What a cyclic nucleotide-binding domain asks of a two-helix minibinder

The target is a cyclic nucleotide-binding domain-containing protein from Butyrivibrio, a member of a family best known for sensing molecules such as cyclic AMP. The binder is a 68-residue minibinder. Every structure here is a model and every verdict on binding is a computed prediction; nothing has been measured in the laboratory.

Target sequence: MTDKHTVITNLKGYEDGQVVFNEGDDSCCMYDVQKGKVGIFLNYGTDKQKKIAEIGAGRVFGEMGMVEGLPRSATAVSLSEFTVLAVITWETLSLYFKAKPSRVVQIMQHTSDRLRVTTKANSGLRASVEQTIEKIENGCSREDASKLLRKALENVEQAFAENK
Starting binder sequence: QRLQEAKERARRIWKRQRKIIEIFMDAHEENDDDDDDDEEVEEAWKQLVKVFLRNQEGFLSLVKAEDQ

Computed backbone of the complex, before any changes:
């Protein structure tokens, strides 16, 4: 019998200054900060080094490989005497979402930002989309939300199939 | 040509986003016989749908875009 929280078996500890991954590395996992904090750097170890973010407990980082399939775009370095990271792979993602369901929102929000930069065109939200969002805010069942999501996924899949 | 590159990038992102979402949905089947798939899970579902509807607009916009 498992305990109440199956977060997440693949934990790794890091000391202050220890590198988690380097810019350019293949990306096969993301991380959830359990304790401590991580700095995100460009050109780490050079005179052009620039820290572009600090990621603390409760936040994910390194997700772009899963979202876009790209190599690491920056170097991640532990900034705490004792940093603990959960290592999340495709194989462990299901258990991760069972333990921390809200994390899916963090991951998907980053995708939204990248799509908006790409689609700067003035497309606006369609009235049907605004109506659907309003229903959700006014309270829909989880079953209704699931049906809406599946239908929306099918709509996008169909659009890609029709517009190769 | 830049439009074609944007479409290809969007297709790559779509395949991965769909995979991530399907893993989430499979992890949280509509059966809530499990104990505390309570308020946090329901809120995650609602927020996920809202975020995806926004992403849907981006995907549809790119897929249907034309150079002319």
């Amino acid at each position: 019998m498992t305990d109440k929280h199956t977060v997440i078996t693949n934990l790794k500890g890091y000391e202050d200054g220890q590198v988690v991954f380097n810019e350019g590395d293949d990306s096969c996992c993301m991380y959830d900060v359990q304790k401590g904090k991580v700095g995100i750097f460009l050109n780490y170890g050079t005179d052009k080094q620039k820290k572009i973010a600090e990621i603390g407990a409760g936040r994910v980082f390194g997700e772009m490989g899963m979202v876009e399939g790209l190599p690491r775009s920056a170097t991640a370095v532990s900034l705490s005497e004792f940093t603990v990271l959960a290592v999340i792979t495709w194989e462990t993602l299901s258990l991760y979402f069972k333990a921390k369901p809200s994390r899916v929102v963090q991951i998907m929000q980053h995708t939204s930002d990248r799509l908006r930069v790409t689609t700067k065109a003035n497309s606006g939200l369609r009235a049907s989309v605004e109506q659907t969002i309003e229903k959700i805010e006014n309270g829909c069942s989880r079953e209704d939300a699931s049906k809406l999501l599946r239908k929306a996924l099918e709509n996008v899949e169909q659009a890609f199939a029709e517009n190769k | 040509q830049r439009l074609q590159e944007a479409k290809e990038r969007a297709r790559r992102i779509w395949k991965r986003q769909r995979k991530i979402i399907e893993i989430f949905m499979d992890a949280h089947e509509e059966n809530d016989d499990d104990d505390d798939d309570d308020e946090e899970v329901e809120e995650a579902w609602k927020q996920l749908v809202k975020v995806f509807l926004r992403n849907q607009e981006g995907f549809l916009s790119l897929v249907k875009a034309e150079d002319q």

The starting design is two long helices joined by an acidic loop, and both helices lie against helices of the target. On the binder's helix 1, Trp14 packs against the target's Leu153, Val156, Glu157 and Phe160, while Ile20, Ile23 and Phe24 cover a greasy stretch that includes Trp90, Phe97 and Pro101. On helix 2, Phe52 and Phe59 add more hydrophobic packing, around Leu149, Val156 and Phe160. Charged pairs sit among these contacts, such as binder Arg9 with target Glu68 and binder Lys50 with target Glu137. Each candidate below changes one or two binder residues in the best design so far, called the incumbent.

1. The first candidate carries two mutations: tryptophan 14 to phenylalanine on helix 1, and glycine 58 to lysine on helix 2. Trp14 packs on target Leu153, Val156, Glu157 and Phe160 and hydrogen-bonds to Glu157; Gly58 has no lasting contact. Computed binding goes up, and this candidate becomes the incumbent. Phe14 keeps all four packing partners but not the hydrogen bond. Lys58 hydrogen-bonds to the backbone of target Ser112 and packs on Leu115 and Val117. A long side chain where there was none may well help, though the pair was not tested apart.

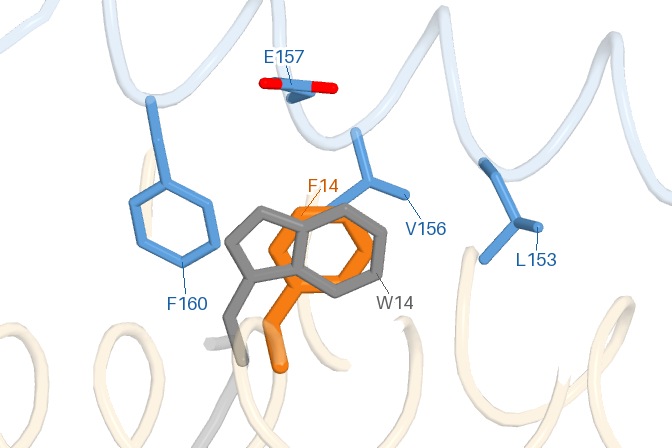
Tryptophan 14 to phenylalanine, with the old side chain in gray, the new one in orange and target residues Leu153, Val156, Glu157 and Phe160 in blue. In every panel, a dashed line is a polar contact in that particular model; the text follows the consensus of the predictions, so the two can differ.

2. Next come arginine 18 to lysine on helix 1 and aspartate 37 to glutamate in the loop. Arg18 packs on target Leu153 and forms a salt bridge with Glu157, while Asp37 only grazes the target's Lys4. The pair is predicted to be neutral, and the incumbent stays. Lys18 keeps both the packing and the salt bridge, and Glu37 has no stable contact. Both mutations preserve charge, which probably explains why so little changes.

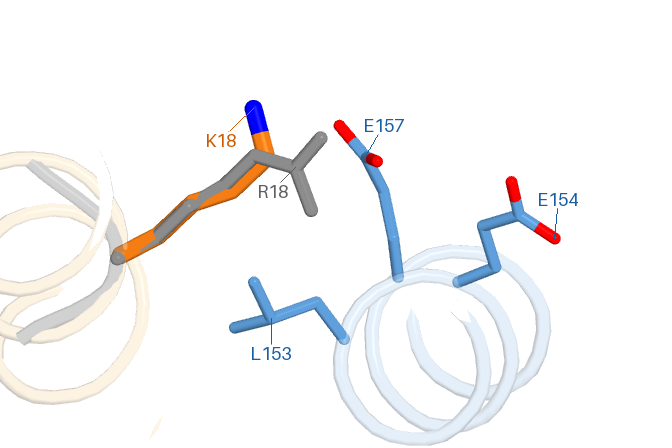
Arginine 18 to lysine, shown with target residues Leu153, Glu154 and Glu157.

3. This candidate combines glutamate 42 to aspartate and leucine 48 to phenylalanine, both on helix 2. Glu42 packs on target Arg142 and pairs with its charge; Leu48 sits against Val104, Met108 and Leu149. The combination is predicted to be deleterious, so the incumbent is kept. Asp42 still holds the salt bridge but loses the packing, and Phe48 touches the same three residues as leucine did. These contacts offer no clear explanation, and neither mutation can be blamed alone.

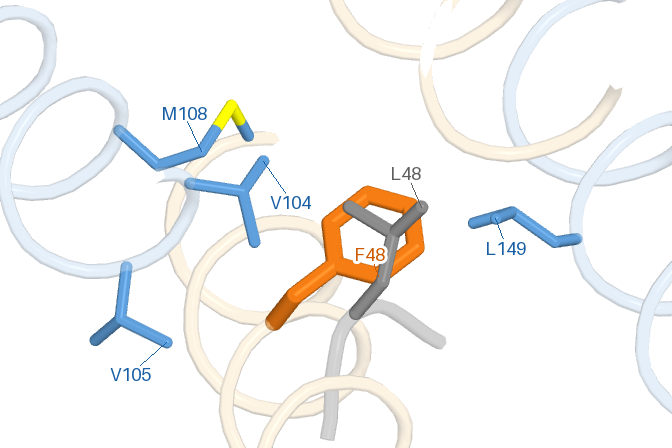
Leucine 48 to phenylalanine, shown with target residues Val104, Val105, Met108 and Leu149.

4. A single mutation follows on helix 1: lysine 19 to glutamate. Lys19 packs against target Trp90. The swap is predicted to be advantageous, and the candidate replaces the incumbent. Glu19 hardly reaches Trp90, so direct contact does not account for the gain. One possible reason lies within the binder: helix 1 is crowded with positive charge here, and a negative residue may relieve it.

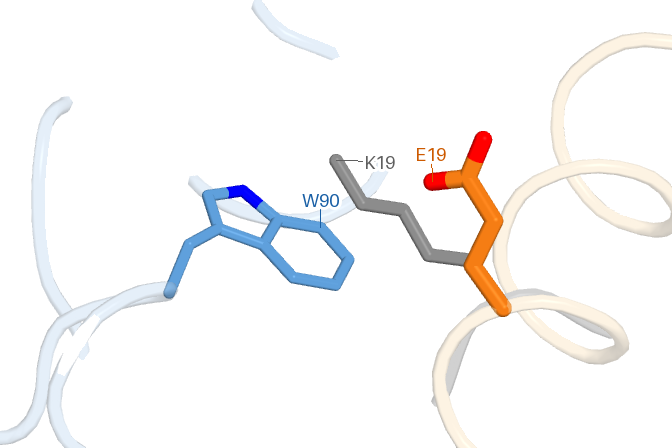
Lysine 19 to glutamate, shown with target residue Trp90.

5. Two mutations are paired here: aspartate 32 to glutamate in the loop and tryptophan 45 to glutamine on helix 2. Asp32 has no stable contact with the target, whereas Trp45 packs on Arg142 and Ser146. Computed binding stays about level, and the incumbent remains. Gln45 still packs on Arg142 and now hydrogen-bonds to Arg142 and Ser146, so polar contacts may make up for the lost aromatic bulk. Glu32 remains free of the target.

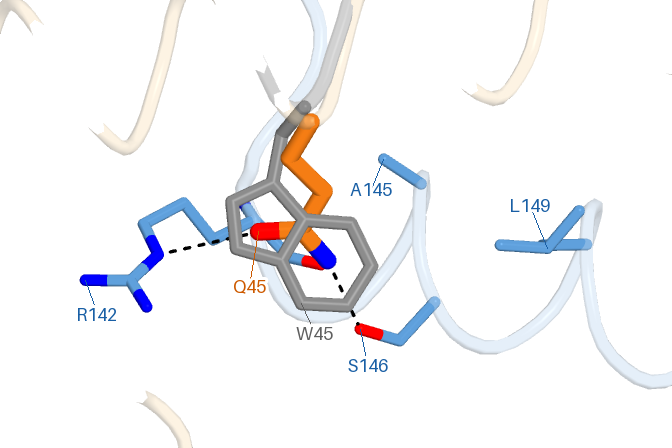
Tryptophan 45 to glutamine, shown with target residues Arg142, Ala145, Ser146 and Leu149.

6. Arginine 16 to asparagine is tested alone on helix 1. Arg16 hydrogen-bonds to the backbone of target Val67 and packs on Val67 and Trp90. Predicted binding gets worse, and the incumbent holds. Asn16 retains those same contacts, so the cause is not obvious at the position itself. Nearby, however, binder Arg12 loses its salt bridge with target Glu68, and the shorter, uncharged asparagine cannot supply a positive charge in its place.

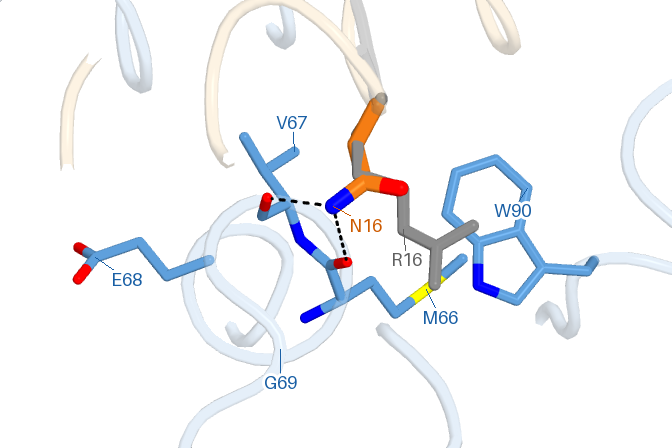
Arginine 16 to asparagine, shown with target residues Met66, Val67, Glu68, Gly69 and Trp90.

7. The mutations are isoleucine 21 to threonine on helix 1 and asparagine 55 to leucine on helix 2. Ile21 packs on target Met108, Leu149 and Leu153; Asn55 packs on Ser112. Together they are predicted to be damaging, and the incumbent is unchanged. Thr21 keeps only Leu149, while Leu55 stays on Ser112. A smaller, more polar residue in a greasy pocket is a plausible culprit, but the pairing leaves that unproven.

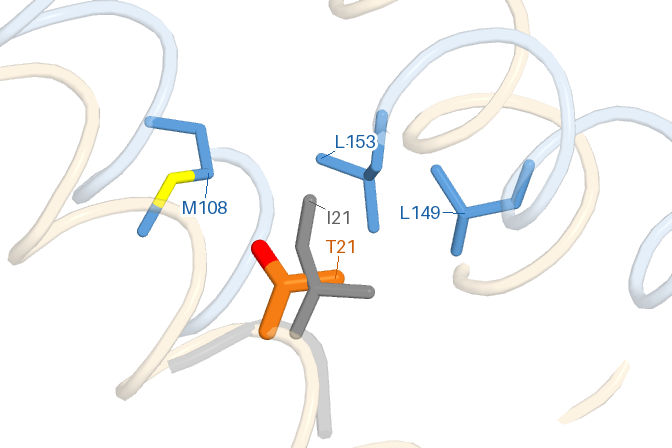
Isoleucine 21 to threonine, shown with target residues Met108, Leu149 and Leu153.

8. Arginine 11 to glutamate joins phenylalanine 14 to threonine, both on helix 1. Arg11 packs on target Phe160, and Phe14 on Leu153, Val156, Glu157 and Phe160. Computed binding goes down, leaving the incumbent in place. Glu11 still touches Phe160, but Thr14 keeps only Val156. The loss of aromatic surface fits the decline, although the charge reversal at position 11 could also contribute.

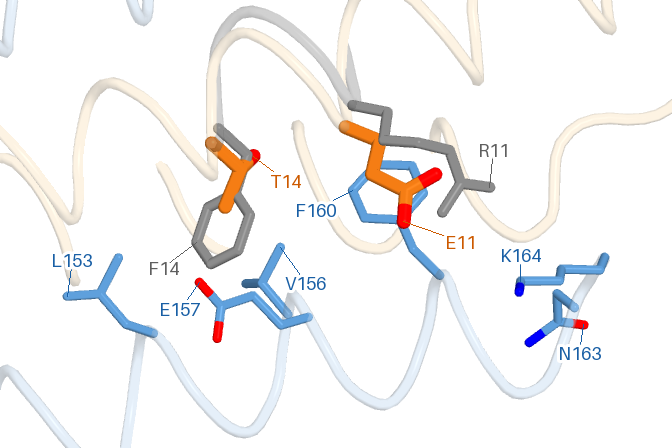
Phenylalanine 14 to threonine and arginine 11 to glutamate, shown with target residues Leu153, Val156, Glu157, Phe160, Asn163 and Lys164.

9. Alanine 44 to serine is a lone mutation on helix 2, where Ala44 packs on target Pro101. It is predicted to be tolerated, with no real change, and the incumbent carries on. Ser44 stays on Pro101 and adds a hydrogen bond to the backbone of Ser102. Meanwhile, binder His28 gives up its packing on Lys98 and Pro101, so gains and losses may roughly cancel.

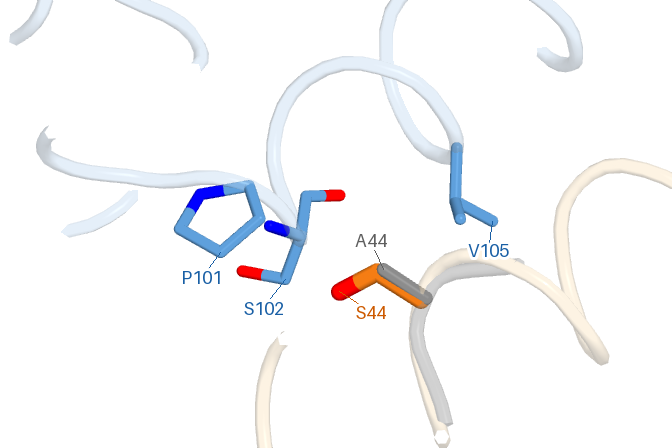
Alanine 44 to serine, shown with target residues Pro101, Ser102 and Val105.

10. Alanine 10 to serine on helix 1 is combined with asparagine 55 to glutamate on helix 2. Ala10 lightly brushes target Leu115 and Phe160, and Asn55 packs on Ser112. The pair is predicted to be deleterious, and the incumbent survives. Both new residues touch what the old ones touched, so the local contacts do not explain the drop. Elsewhere, Arg12 again loses its salt bridge with target Glu68, and Val51 loses Met108.

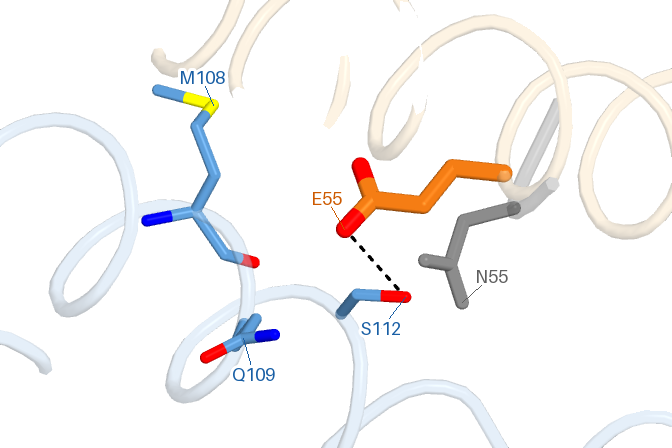
Asparagine 55 to glutamate, shown with target residues Met108, Gln109 and Ser112.

11. Tryptophan 45 to glutamine returns, this time by itself. Trp45 packs on target Arg142 and Ser146. The mutation is predicted to be neutral, and the incumbent stays. Gln45 hydrogen-bonds to Arg142 and Ser146 and packs on Ala145, while binder Glu42 loses its salt bridge with Arg142. At this position, polar contacts seem able to stand in for aromatic packing.

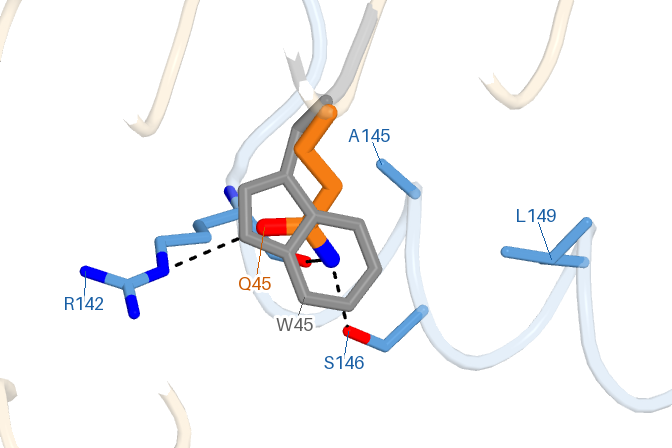
Tryptophan 45 to glutamine on its own, shown with target residues Arg142, Ala145, Ser146 and Leu149.

12. Aspartate 32 to glutamate is also tried alone, in a loop with no stable target contact at this position. Predicted binding does not move appreciably, so the incumbent remains. Glu32 is equally remote from the target and carries the same charge, which makes a flat result unsurprising.

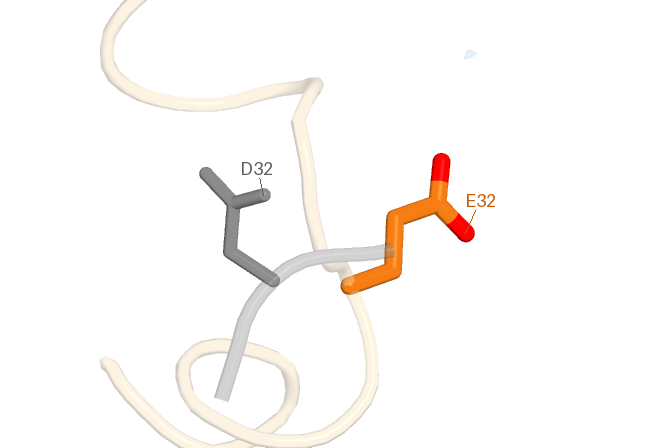
Aspartate 32 to glutamate, with the old binder laid onto the new pose and no target residue close enough to be drawn.

13. Arginine 11 to phenylalanine and glutamine 17 to leucine are both on helix 1. Arg11 packs on target Phe160. Gln17 packs on Met108 and hydrogen-bonds to its backbone, to Thr111 and to Ser112. The pair is predicted to be damaging, and the incumbent is retained. Phe11 still packs on Phe160; Leu17 packs on Val67, Met108 and Thr111. Leucine's side chain cannot hydrogen-bond, so the lost polar contacts are a likely factor, if not an isolated one.

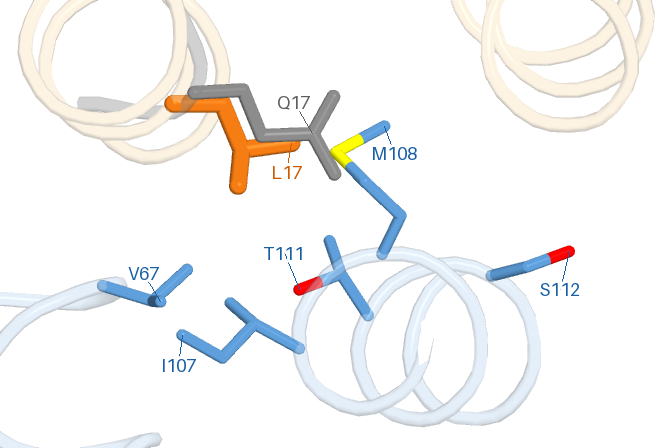
Glutamine 17 to leucine, shown with target residues Val67, Ile107, Met108, Thr111 and Ser112.

14. Here phenylalanine 14 becomes tyrosine and phenylalanine 24 becomes alanine, both on helix 1. Phe14 has its four packing partners, Leu153, Val156, Glu157 and Phe160; Phe24 packs on target Phe97, Pro101 and Val104. Computed binding falls sharply, and the incumbent stands. Tyr14 keeps all four partners and adds hydrogen bonds to Glu157 and the backbone of Leu153. Ala24 retains only Phe97. The missing bulk at position 24 is the likelier reason, though the two changes arrived together.

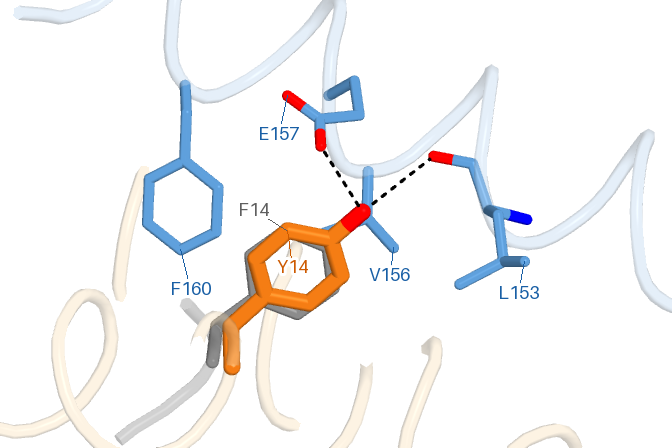
Phenylalanine 14 to tyrosine, shown with target residues Leu153, Val156, Glu157 and Phe160.

15. On helix 2, alanine 44 to aspartate is paired with lysine 64 to glutamine. Ala44 packs on target Pro101, and Lys64 has no lasting contact. The candidate is predicted to bind less well, and the incumbent is kept. Asp44 packs on Pro101 and Ser102, while Gln64 just brushes Asn163. Serine at 44 was tolerated, so aspartate's negative charge may be the problem, but Gln64 clouds the comparison.

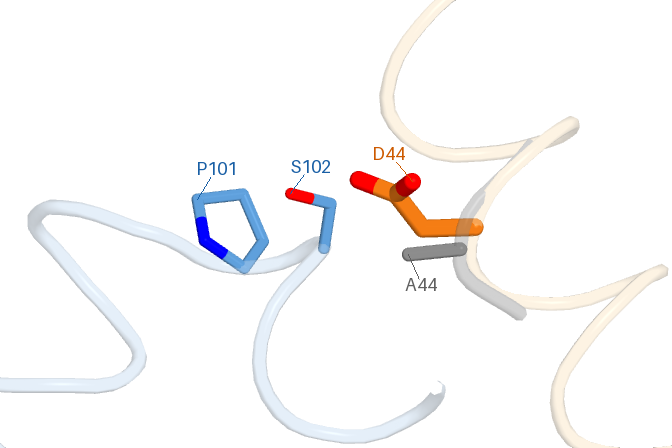
Alanine 44 to aspartate, shown with target residues Pro101 and Ser102.

16. Methionine 25 to phenylalanine on helix 1 accompanies glutamate 57 to glutamine on helix 2. Met25 packs on target Arg150; Glu57 packs on Leu125 and forms a salt bridge with Arg126. The pair is predicted to be neutral, leaving the incumbent as it was. Phe25 reaches Leu149 as well as Arg150, and Gln57 packs on Leu125 and Arg126 without the salt bridge. Added packing may offset the lost charge pairing.

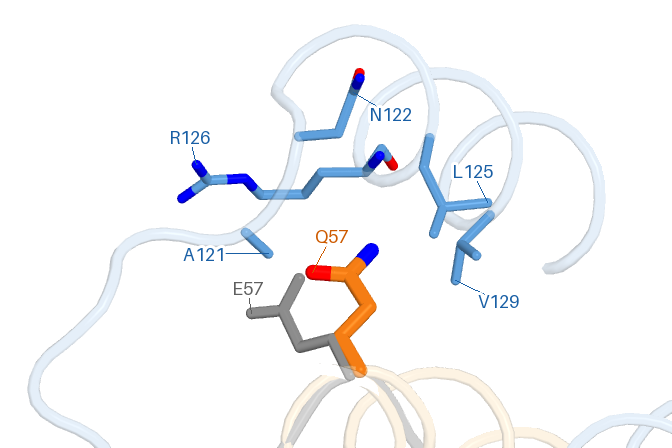
Glutamate 57 to glutamine, shown with target residues Ala121, Asn122, Leu125, Arg126 and Val129.

17. Phenylalanine 24 to asparagine on helix 1 is joined by lysine 58 to glutamate on helix 2. Phe24 packs on target Phe97, Pro101 and Val104; Lys58 hydrogen-bonds to the backbone of Ser112 and packs on Leu115 and Val117. The predicted loss is large, and the incumbent is not replaced. Asn24 barely meets Phe97, and Glu58 has only slight contact with Leu115 and Arg116. A polar residue in a greasy site and a lost lysine anchor both fit the result, and their shares cannot be separated.

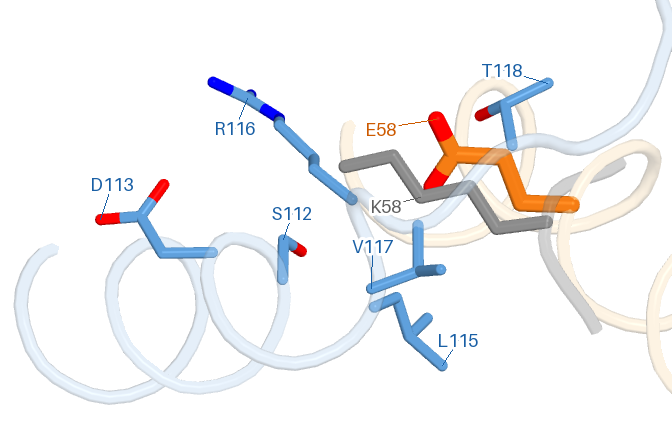
Lysine 58 to glutamate, shown with target residues Ser112, Asp113, Leu115, Arg116, Val117 and Thr118.

The best design overall is therefore the candidate from the fourth trial. It differs from the start by phenylalanine at 14, glutamate at 19 and lysine at 58, and it is predicted to bind better than the start.

Final binder sequence: QRLQEAKERARRIFKRQREIIEIFMDAHEENDDDDDDDEEVEEAWKQLVKVFLRNQEKFLSLVKAEDQ

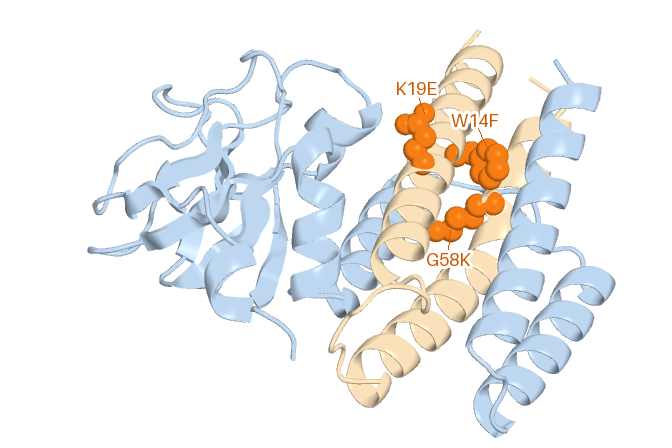
The whole final complex, with the target in pale blue, the binder in pale orange and the side chains that differ from the start as orange spheres.

What does this target want from a binder? The predictions favor a greasy face on helix 1. Position 24 appears to need a large hydrophobic side chain against Phe97, Pro101 and Val104: alanine and asparagine there both belonged to the candidates with the largest predicted losses, each alongside a second mutation. Phenylalanine suits position 14, and isoleucine is the safer choice at 21, since threonine at either site appeared only in losing pairs.

Polar and charged residues matter around that core. Arginine at 16 has the clearest support, because asparagine alone was predicted to be worse. Glutamine at 17, with its hydrogen bonds near Met108, Thr111 and Ser112, looks worth keeping, as does lysine at 58, which reaches the Ser112 backbone. Glutamate at 19 is favored on its own evidence, even though its contacts do not say why.

Some positions are forgiving. Position 45 accepts tryptophan or glutamine, 44 accepts alanine or serine, and 18 seems content with either positive residue. The loop at 32 offers little leverage. The main things to avoid are small or polar replacements in the greasy core and, more tentatively, a negative charge at 44 or 58.